# Reading the interface of a minibinder with a DUF4410 protein

The surface this binder covers is an exposed strand edge and the face of a neighbouring helix on a DUF4410 domain-containing protein from Sphingomonadales. The strand offers backbone hydrogen bonds, while the helix presents a mixture of charged and nonpolar side chains. Every structure and every effect on binding described here comes from computation, and none has been measured.

Target sequence: MNRIAFAAIAAFSLSACTSSMLTVEQPYAGSQRFTTATVVRAPSSVTIDPDDLGYTNRRLETALFSGQSPVFDPGQQLTIRWRYVGFDEGSRVGRWLAPGVAGGSKIVLEAEFVDQGGRILSTVRSQAEVGAGLIGGTGKSGIDKAVEEIADYAAANFQ

Starting binder, 64 residues: MRYYSFYIYPDGRVEVKAYRPDDRRRYRAPRGARVVVVMATRSSPEYREAERAARRLARRLLAQ

In silico complex, binder last:
Amino acid sequence: MNRIAFAAIAAFSLSACTSSMLTVEQPYAGSQRFTTATVVRAPSSVTIDPDDLGYTNRRLETALFSGQSPVFDPGQQLTIRWRYVGFDEGSRVGRWLAPGVAGGSKIVLEAEFVDQGGRILSTVRSQAEVGAGLIGGTGKSGIDKAVEEIADYAAANFQ
Amino acid sequence: MRYYSFYIYPDGRVEVKAYRPDDRRRYRAPRGARVVVVMATRSSPEYREAERAARRLARRLLAQ
């Protein structure tokens, strides 16, 4: 019955050891707040495993629309356009998408916050290491953290 | 581990503030400033990387 202990250790380790960096490329200068949002993927020149793209979308939707205090309801007031951008040091999809790879690659996830008129109100980039959470289990912990940062930014500036 | 917000002003000044994990002000910039936000230990390589990114951005703004 050590599987419960492993899960507890993984959760604690992920929480205590995870770091991330978010850069506000274009800060929100307005004061309008939004009650509804939709999430869409924008085109990207970076090749990403389709399963990771699907996972990223689901985590963004969960972070923005689920829980006791969702950031937004689903709707069309604000569009959150996201894409993978930037650079990992390896430039190889397999290496930086592979779970648990030592030496860790980085992901850079960009989000644009767009109003109904198509104006980009704000742009952020969230950077996290892929595979950093070896004790925590999945190669997706960097995606989780990047998504969490974007959702927290959205809550602070647009909700 | 804490959040640190580096504010990068058009004159090249870089200011850093520490925030509690639940303080949303870490993501809000003063008018005219750019922001780099990092979650790290103050002594960590991740903190130093964010500081370097902020200073690189400051140099770019001064070159404009």
């Amino acid at each position: 019955m050590n599987r419960i202990a492993f899960a507890a250790i993984a959760a604690f380790s992920l929480s205590a050891c995870t770091s991330s960096m978010l850069t506000v490329e274009q800060p929100y200068a307005g004061s309008q707040r939004f009650t509804t949002a939709t999430v869409v993927r924008a085109p990207s020149s970076v090749t990403i495993d389709p399963d990771d793209l699907g996972y990223t979308n689901r985590r963004l939707e969960t972070a923005l629309f689920s829980g006791q205090s969702p950031v937004f309801d689903p709707g069309q007031q604000l569009t959150i356009r996201w894409r993978y951008v930037g650079f990992d040091e390896g430039s190889r999809v397999g290496r930086w998408l592979a779970p648990g790879v030592a030496g860790g690659s980085k992901i850079v996830l960009e989000a644009e916050f767009v109003d109904q008129g198509g104006r980009i109100l704000s742009t952020v980039r969230s950077q996290a290491e892929v595979g950093a959470g070896l004790i925590g289990g999945t190669g997706k912990s960097g995606i989780d953290k990047a998504v969490e940062e974007i959702a927290d930014y959205a809550a602070a500036n647009f909700q | 581990m804490r959040y640190y917000s580096f504010y990068i002003y058009p004159d090249g000044r870089v200011e850093v503030k520490a925030y509690r994990p639940d303080d949303r002000r870490r993501y809000r910039a003063p008018r005219g400033a750019r922001v780099v936000v990092v979650m790290a230990t103050r002594s960590s390589p991740e903190y130093r990387e964010a500081e370097r990114a902020a200073r690189r951005l400051a140099r770019r703004l001064l070159a404009q």

At the start, the binder's third strand pairs with the target's edge strand, with binder Val35, Val37 and Met39 bonding to the backbone of target Val24, Leu22 and Ser20. A binder loop containing Arg24 through Arg28 lies against the target helix, around Glu149 to Asn157. The binder's own helix meets target Ser19, Met21, Lys106 and Gln127. Each step makes a mutation in the running best and is compared with it.

## Step 1: Y3K

Tyr3, in the binder's first strand, only grazes target Lys145 and Glu149. Replacing it with lysine is predicted to be neutral, so the starting design remains the running best.

Lys3 forms a salt bridge with Glu149, while binder Tyr27 loses its backbone hydrogen bond to target Asn157. The gain and the loss may offset each other.

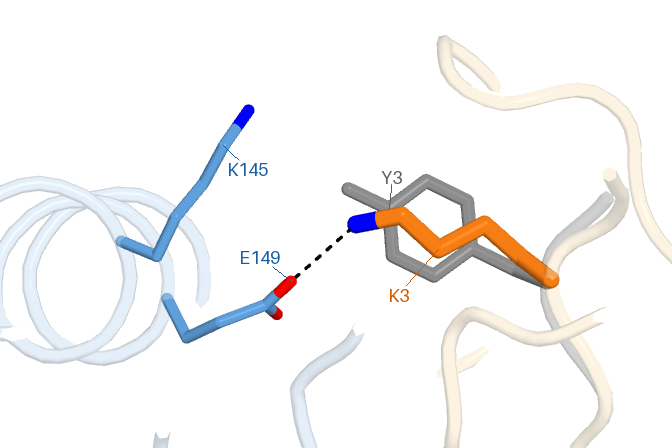
Y3K beside target Lys145 and Glu149, with the old side chain in gray, the new one in orange and target residues in blue. Here and below, any dashes link polar atoms that lie close in one sampled model; the description keeps to bonds found in a majority of the models.

## Step 2: E49L

Glu49, on the binder's helix, makes a salt bridge with target Lys106 and a hydrogen bond with Gln127. Leucine here is expected to reduce affinity, and tyrosine-like bulk is not at issue, since the side chains are similar in size. The mutation is dropped.

The model cannot place this variant reliably. Leucine can make neither polar interaction, which suggests that they help position the helix.

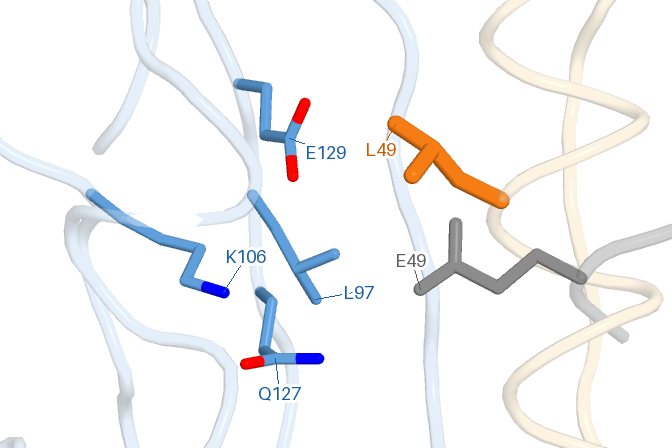
E49L with target Leu97, Lys106, Gln127 and Glu129.

## Step 3: A50E

The next residue on that helix, Ala50, lightly touches target Met21. With glutamate in its place, the binder is less likely to bind, by the model, and alanine stays.

No dependable pose emerges. A longer, charged side chain may be hard to accommodate against the nonpolar methionine.

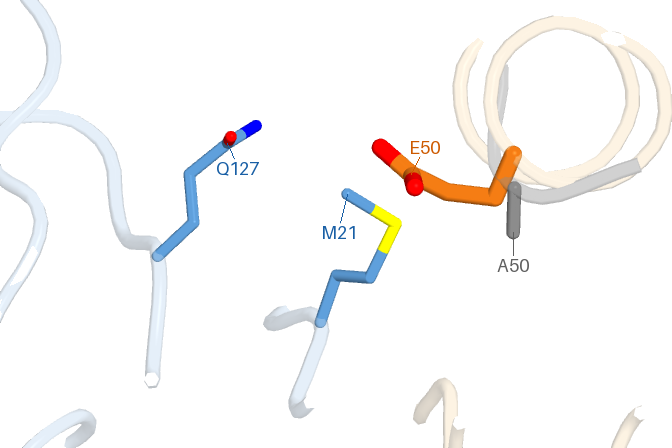
A50E, laid onto the earlier design's pose, near target Met21 and Gln127.

## Step 4: A29E

Binder Ala29 sits in the loop and has no consistent contact with the target. Mutation to glutamate is predicted to be deleterious and is not kept.

The variant's placement is uncertain, and the contacts do not explain why. A residue can apparently matter without touching the target, perhaps through the shape of its loop.

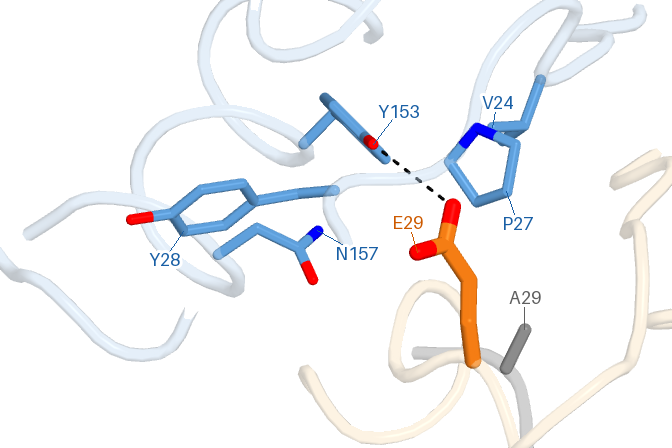
A29E with target Val24, Pro27, Tyr28, Tyr153 and Asn157.

## Step 5: Y27W

Tyr27, in the binder's loop, nestles against target Leu22, Asp152, Tyr153 and Ala156. It also hydrogen-bonds to Glu149 and makes a backbone hydrogen bond with Asn157. Tryptophan at this position is predicted to destabilize the complex, so Tyr27 remains.

The model finds no convincing arrangement for the pair. The fused rings may be too broad for such a closely surrounded site.

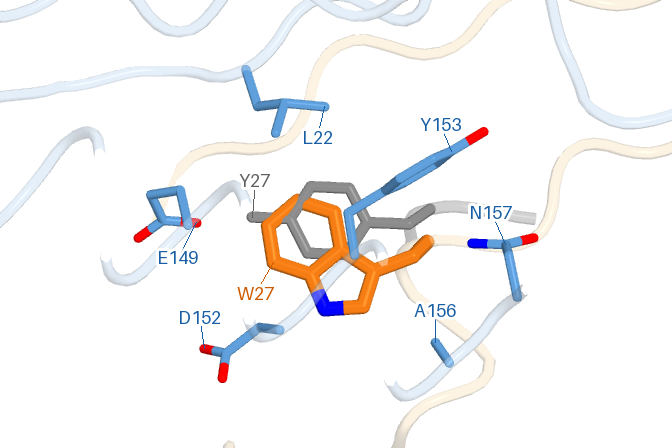
Y27W among target Leu22, Glu149, Asp152, Tyr153, Ala156 and Asn157.

## Step 6: Y27R

The same tyrosine, lying near target Glu149 and Asp152, now becomes arginine. This mutation is expected to reduce affinity, and the running best is unchanged.

Again the pose is unreliable. Although a positive charge complements those acids, a long, flexible chain probably fills the site less well than a ring.

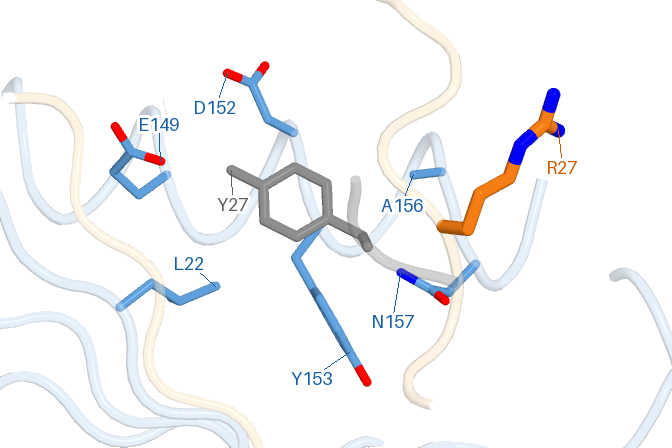
Y27R with target Leu22, Glu149, Asp152, Tyr153, Ala156 and Asn157.

## Step 7: R28K

Binder Arg28 hydrogen-bonds to the backbone of target Ala156 and lies close to the like charge of target Arg33. The exchange for lysine is predicted to be neutral and is not adopted.

Lys28 lacks the hydrogen bond and is still near Arg33. That bond seems to contribute little, and the possible repulsion goes untested because both residues are positive.

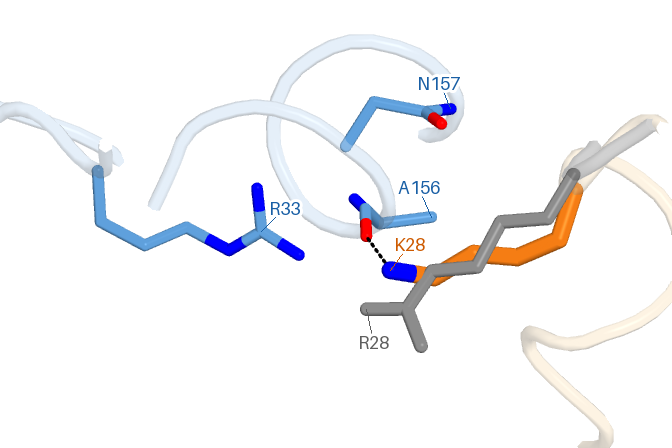
R28K near target Arg33, Ala156 and Asn157.

## Step 8: R24W

In the same binder loop, Arg24 rests against target Ala156. Tryptophan is expected to leave affinity about the same, so arginine stays.

Trp24 merely brushes Ala156. Its large ring apparently finds little to cover at this edge of the interface.

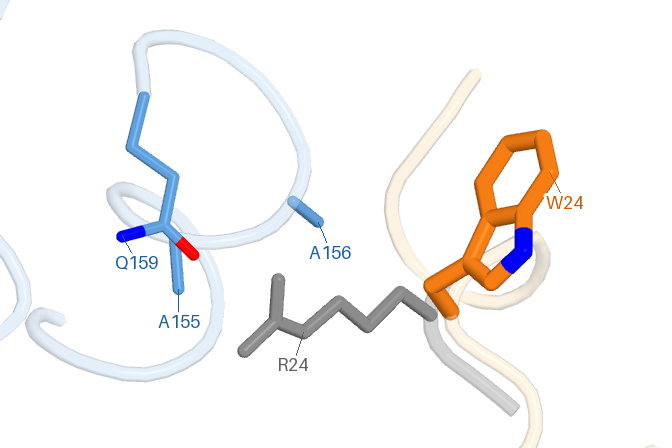
R24W beside target Ala155, Ala156 and Gln159.

## Step 9: V37W

Val37, in the middle of the binder's pairing strand, bonds backbone to backbone with target Leu22. The tryptophan variant is less likely to bind, by the model, and is set aside.

It has no well-defined pose. Valine favors strand geometry and takes little room, whereas a bulky ring could hold the backbones apart.

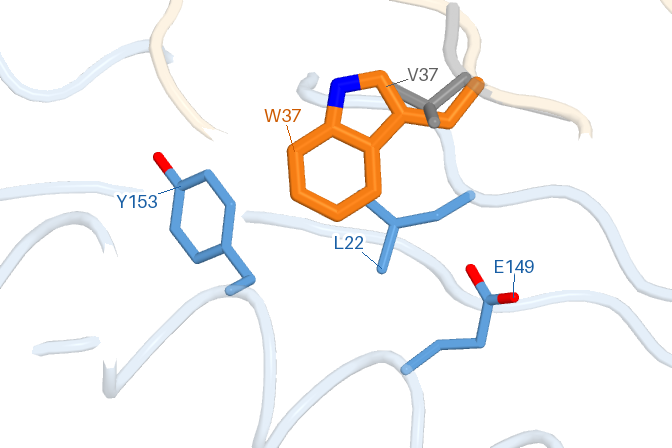
V37W with target Leu22, Glu149 and Tyr153.

## Step 10: V37Y

Tyrosine now replaces the same valine opposite target Leu22. The mutation is predicted to be deleterious, and Val37 is retained.

This variant cannot be placed with confidence either. The shared outcome for tyrosine and tryptophan suggests that space here is limited.

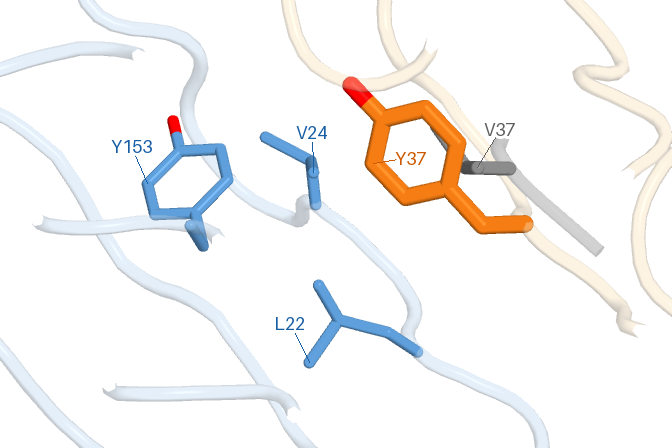
V37Y with target Leu22, Val24 and Tyr153.

## Step 11: M39F

Further along the binder strand, Met39 pairs with the backbone of target Ser20 and leans against Lys145. Phenylalanine is predicted to be beneficial, and M39F enters the running best.

Phe39 keeps both interactions, while binder Tyr3 gains a hydrogen bond to Lys145 and closer contact with Glu149. The rigid ring may support the lysine's hydrocarbon stem and help organize its neighbours.

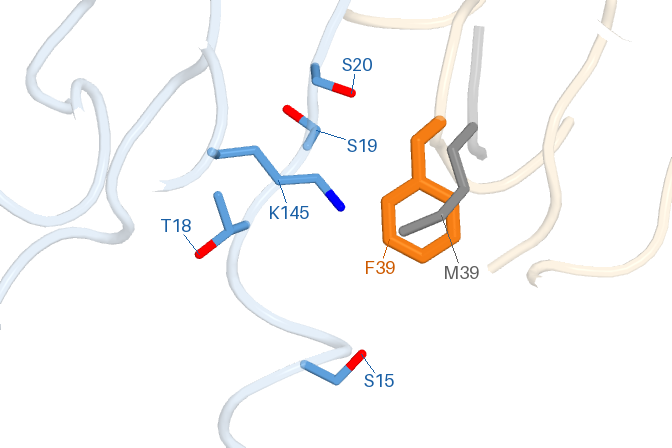
M39F near target Ser15, Thr18, Ser19, Ser20 and Lys145.

## Step 12: Y3L

Binder Tyr3 now hydrogen-bonds to target Lys145 and Glu149, and also lies against the latter. Changing it to leucine is predicted to destabilize the complex severely, so tyrosine stays.

The model yields no trustworthy pose. Lysine was tolerated here before M39F, and like tyrosine it has a long reach and a polar tip. Leucine has neither, which probably leaves the charged target residues without a partner.

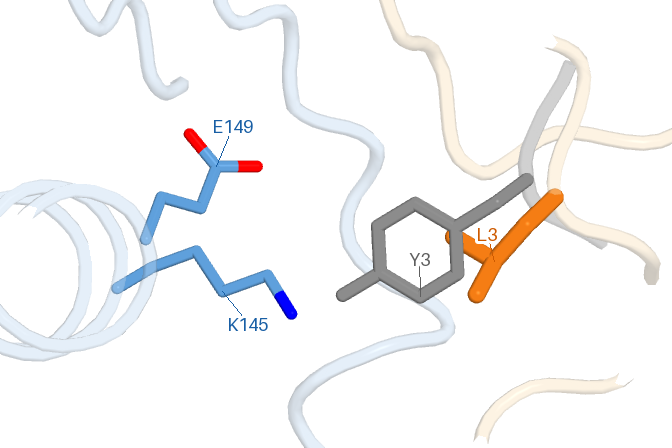
Y3L beside target Lys145 and Glu149.

## Step 13: R34I

Arg34, on the binder's pairing strand, contacts target Pro27. Isoleucine is predicted to be neutral and is not carried forward.

Ile34 touches target Arg92 instead. Binder Arg56 gains contact with target Trp96, but binder Arg60 approaches the like charge of target Arg95. Meanwhile, binder Tyr27, Arg28 and Ala53 lose interactions with target Asn157, Ala156 and Met21, respectively. These scattered changes seem to balance.

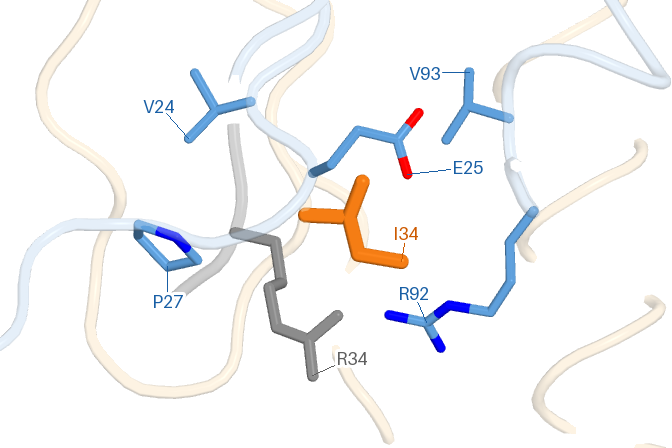
R34I with target Val24, Glu25, Pro27, Arg92 and Val93.

## Step 14: R26T

Arg26, in the binder's loop, forms a salt bridge with target Asp152. With threonine there, the design is about as likely to bind, by the model, and the running best keeps arginine.

Thr26 makes no lasting target contact. Binder Val37 gains packing against target Leu22, while binder Tyr3 loses its packing against Glu149. The salt bridge looks dispensable, perhaps because water competes well for these charges.

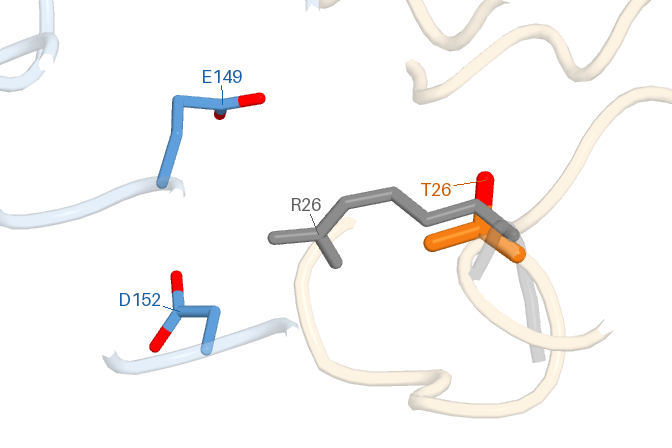
R26T near target Glu149 and Asp152.

## Step 15: V35L

Binder Val35 meets target Val24 through both backbone hydrogen bonding and side-chain contact. Leucine is expected to enhance affinity greatly, and V35L joins M39F in the running best.

Leu35 preserves both interactions. Binder Arg24 gains hydrogen bonds to target Gln159 and the Ala155 backbone, along with contact with Ala156, although binder Tyr3 loses packing against Glu149. Leucine's extra reach may fill the space by Val24 and let the loop settle.

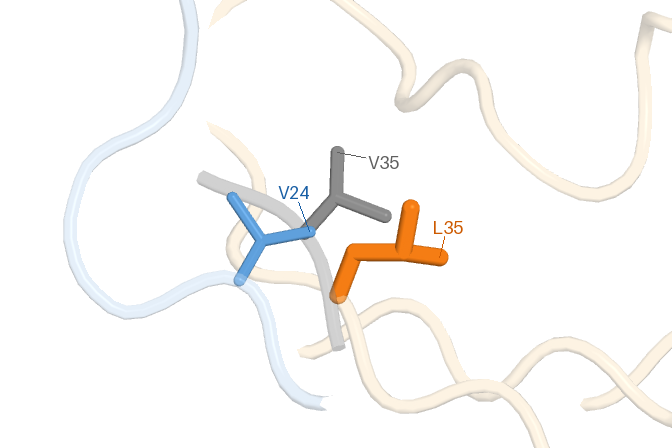
V35L against target Val24.

## Step 16: L35H

The new Leu35, paired with and resting against target Val24, is changed to histidine. This is predicted to be strongly deleterious, and leucine is kept.

His35 retains the Val24 interactions and binder Val38 gains contact with target Met21, but binder Arg24 loses packing against Ala155 and Ala156. A flat, polar ring probably suits this nonpolar spot poorly, even with the strands still paired.

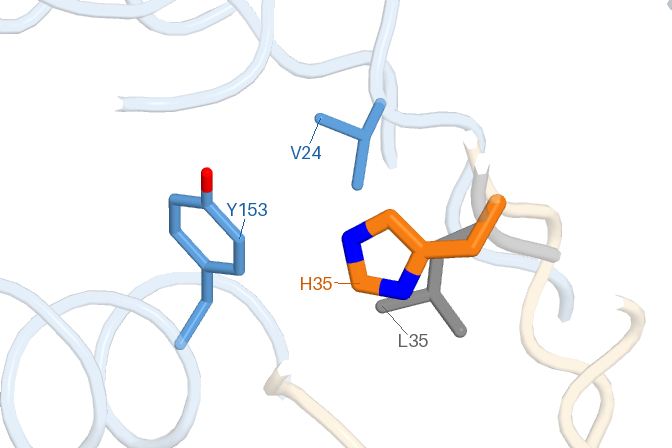
L35H with target Val24 and Tyr153.

## Step 17: L35M

Methionine now takes the place of Leu35 against target Val24. It is expected to reduce affinity, though less sharply than histidine, so Leu35 remains.

Met35 keeps the same interactions, and binder Arg34 adds a hydrogen bond to the backbone of target Glu25. The contacts alone do not explain the decline. Leucine's branched shape may fit better than a flexible, unbranched chain.

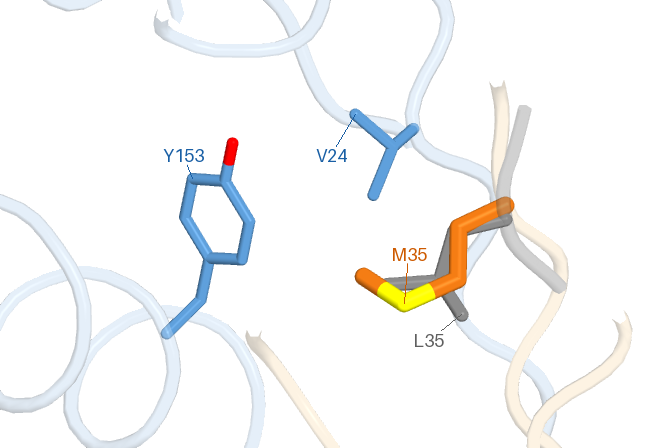
L35M with target Val24 and Tyr153.

## Step 18: Y27H

In the running best, binder Tyr27 lies against target Leu22, Asp152 and Tyr153 and keeps its backbone hydrogen bond with Asn157, but no longer bonds to Glu149. Histidine is predicted to stabilize the complex greatly, and Y27H is carried forward.

His27 hydrogen-bonds to Glu149 and keeps the interactions with Asp152, Tyr153 and Asn157, giving up Leu22. Binder Pro45 and Glu46 gain contact with target Val101, binder Tyr3 regains packing against Glu149, and binder Arg24 loses contact with Ala156. Given the results for tryptophan and arginine, a compact ring with a hydrogen-bond donor seems the best match.

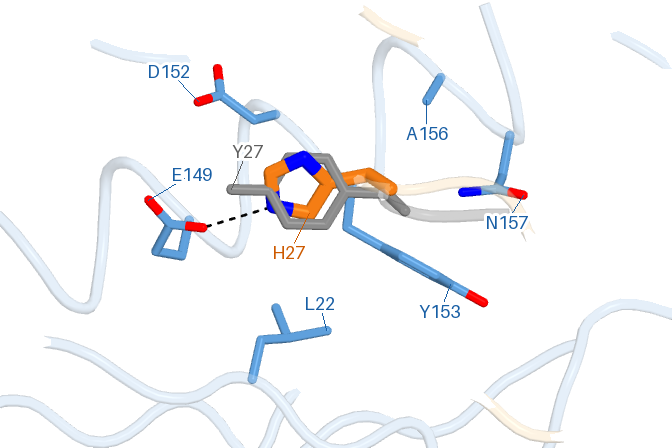
Y27H among target Leu22, Glu149, Asp152, Tyr153, Ala156 and Asn157.

## The resulting design

The best design overall combines M39F, V35L and Y27H. By the model, it is far more likely to bind than the starting design, and its interface is predicted with confidence.

Final binder sequence: MRYYSFYIYPDGRVEVKAYRPDDRRRHRAPRGARLVVVFATRSSPEYREAERAARRLARRLLAQ

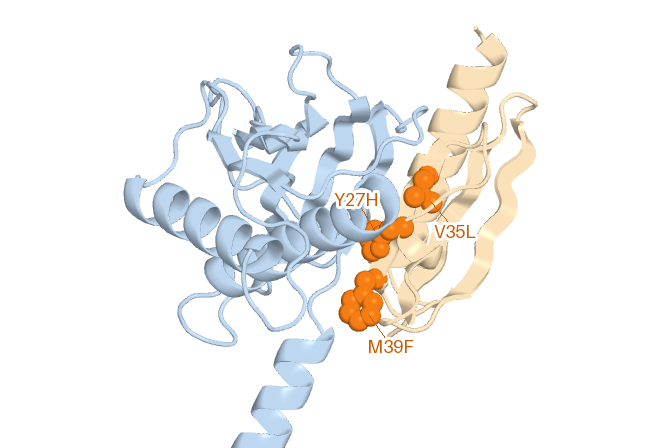
The whole final complex, with the target in pale blue, the binder in pale orange and side chains that differ from the start as orange spheres.

## What this target wants from a binder

The predictions favor a strand that pairs with target Ser20, Leu22 and Val24, with side chains sized individually: leucine at binder position 35, a small valine at 37 and phenylalanine at 39, against target Lys145.

Along the target helix, they favor a compact polar ring, histidine, at binder position 27, and a long, polar-tipped residue such as tyrosine at 3, both reaching Glu149. On the binder's helix, they favor glutamate at 49 for target Lys106 and Gln127, and alanine at 50 beside Met21. Binder positions 24, 26, 28 and 34 each tolerate the substitution tried, without predicted gain.

The predictions argue against large aromatics at binder position 37, tryptophan or arginine at 27, histidine or methionine at 35, leucine in place of the polar residues at 3 and 49, and glutamate at 29 or 50.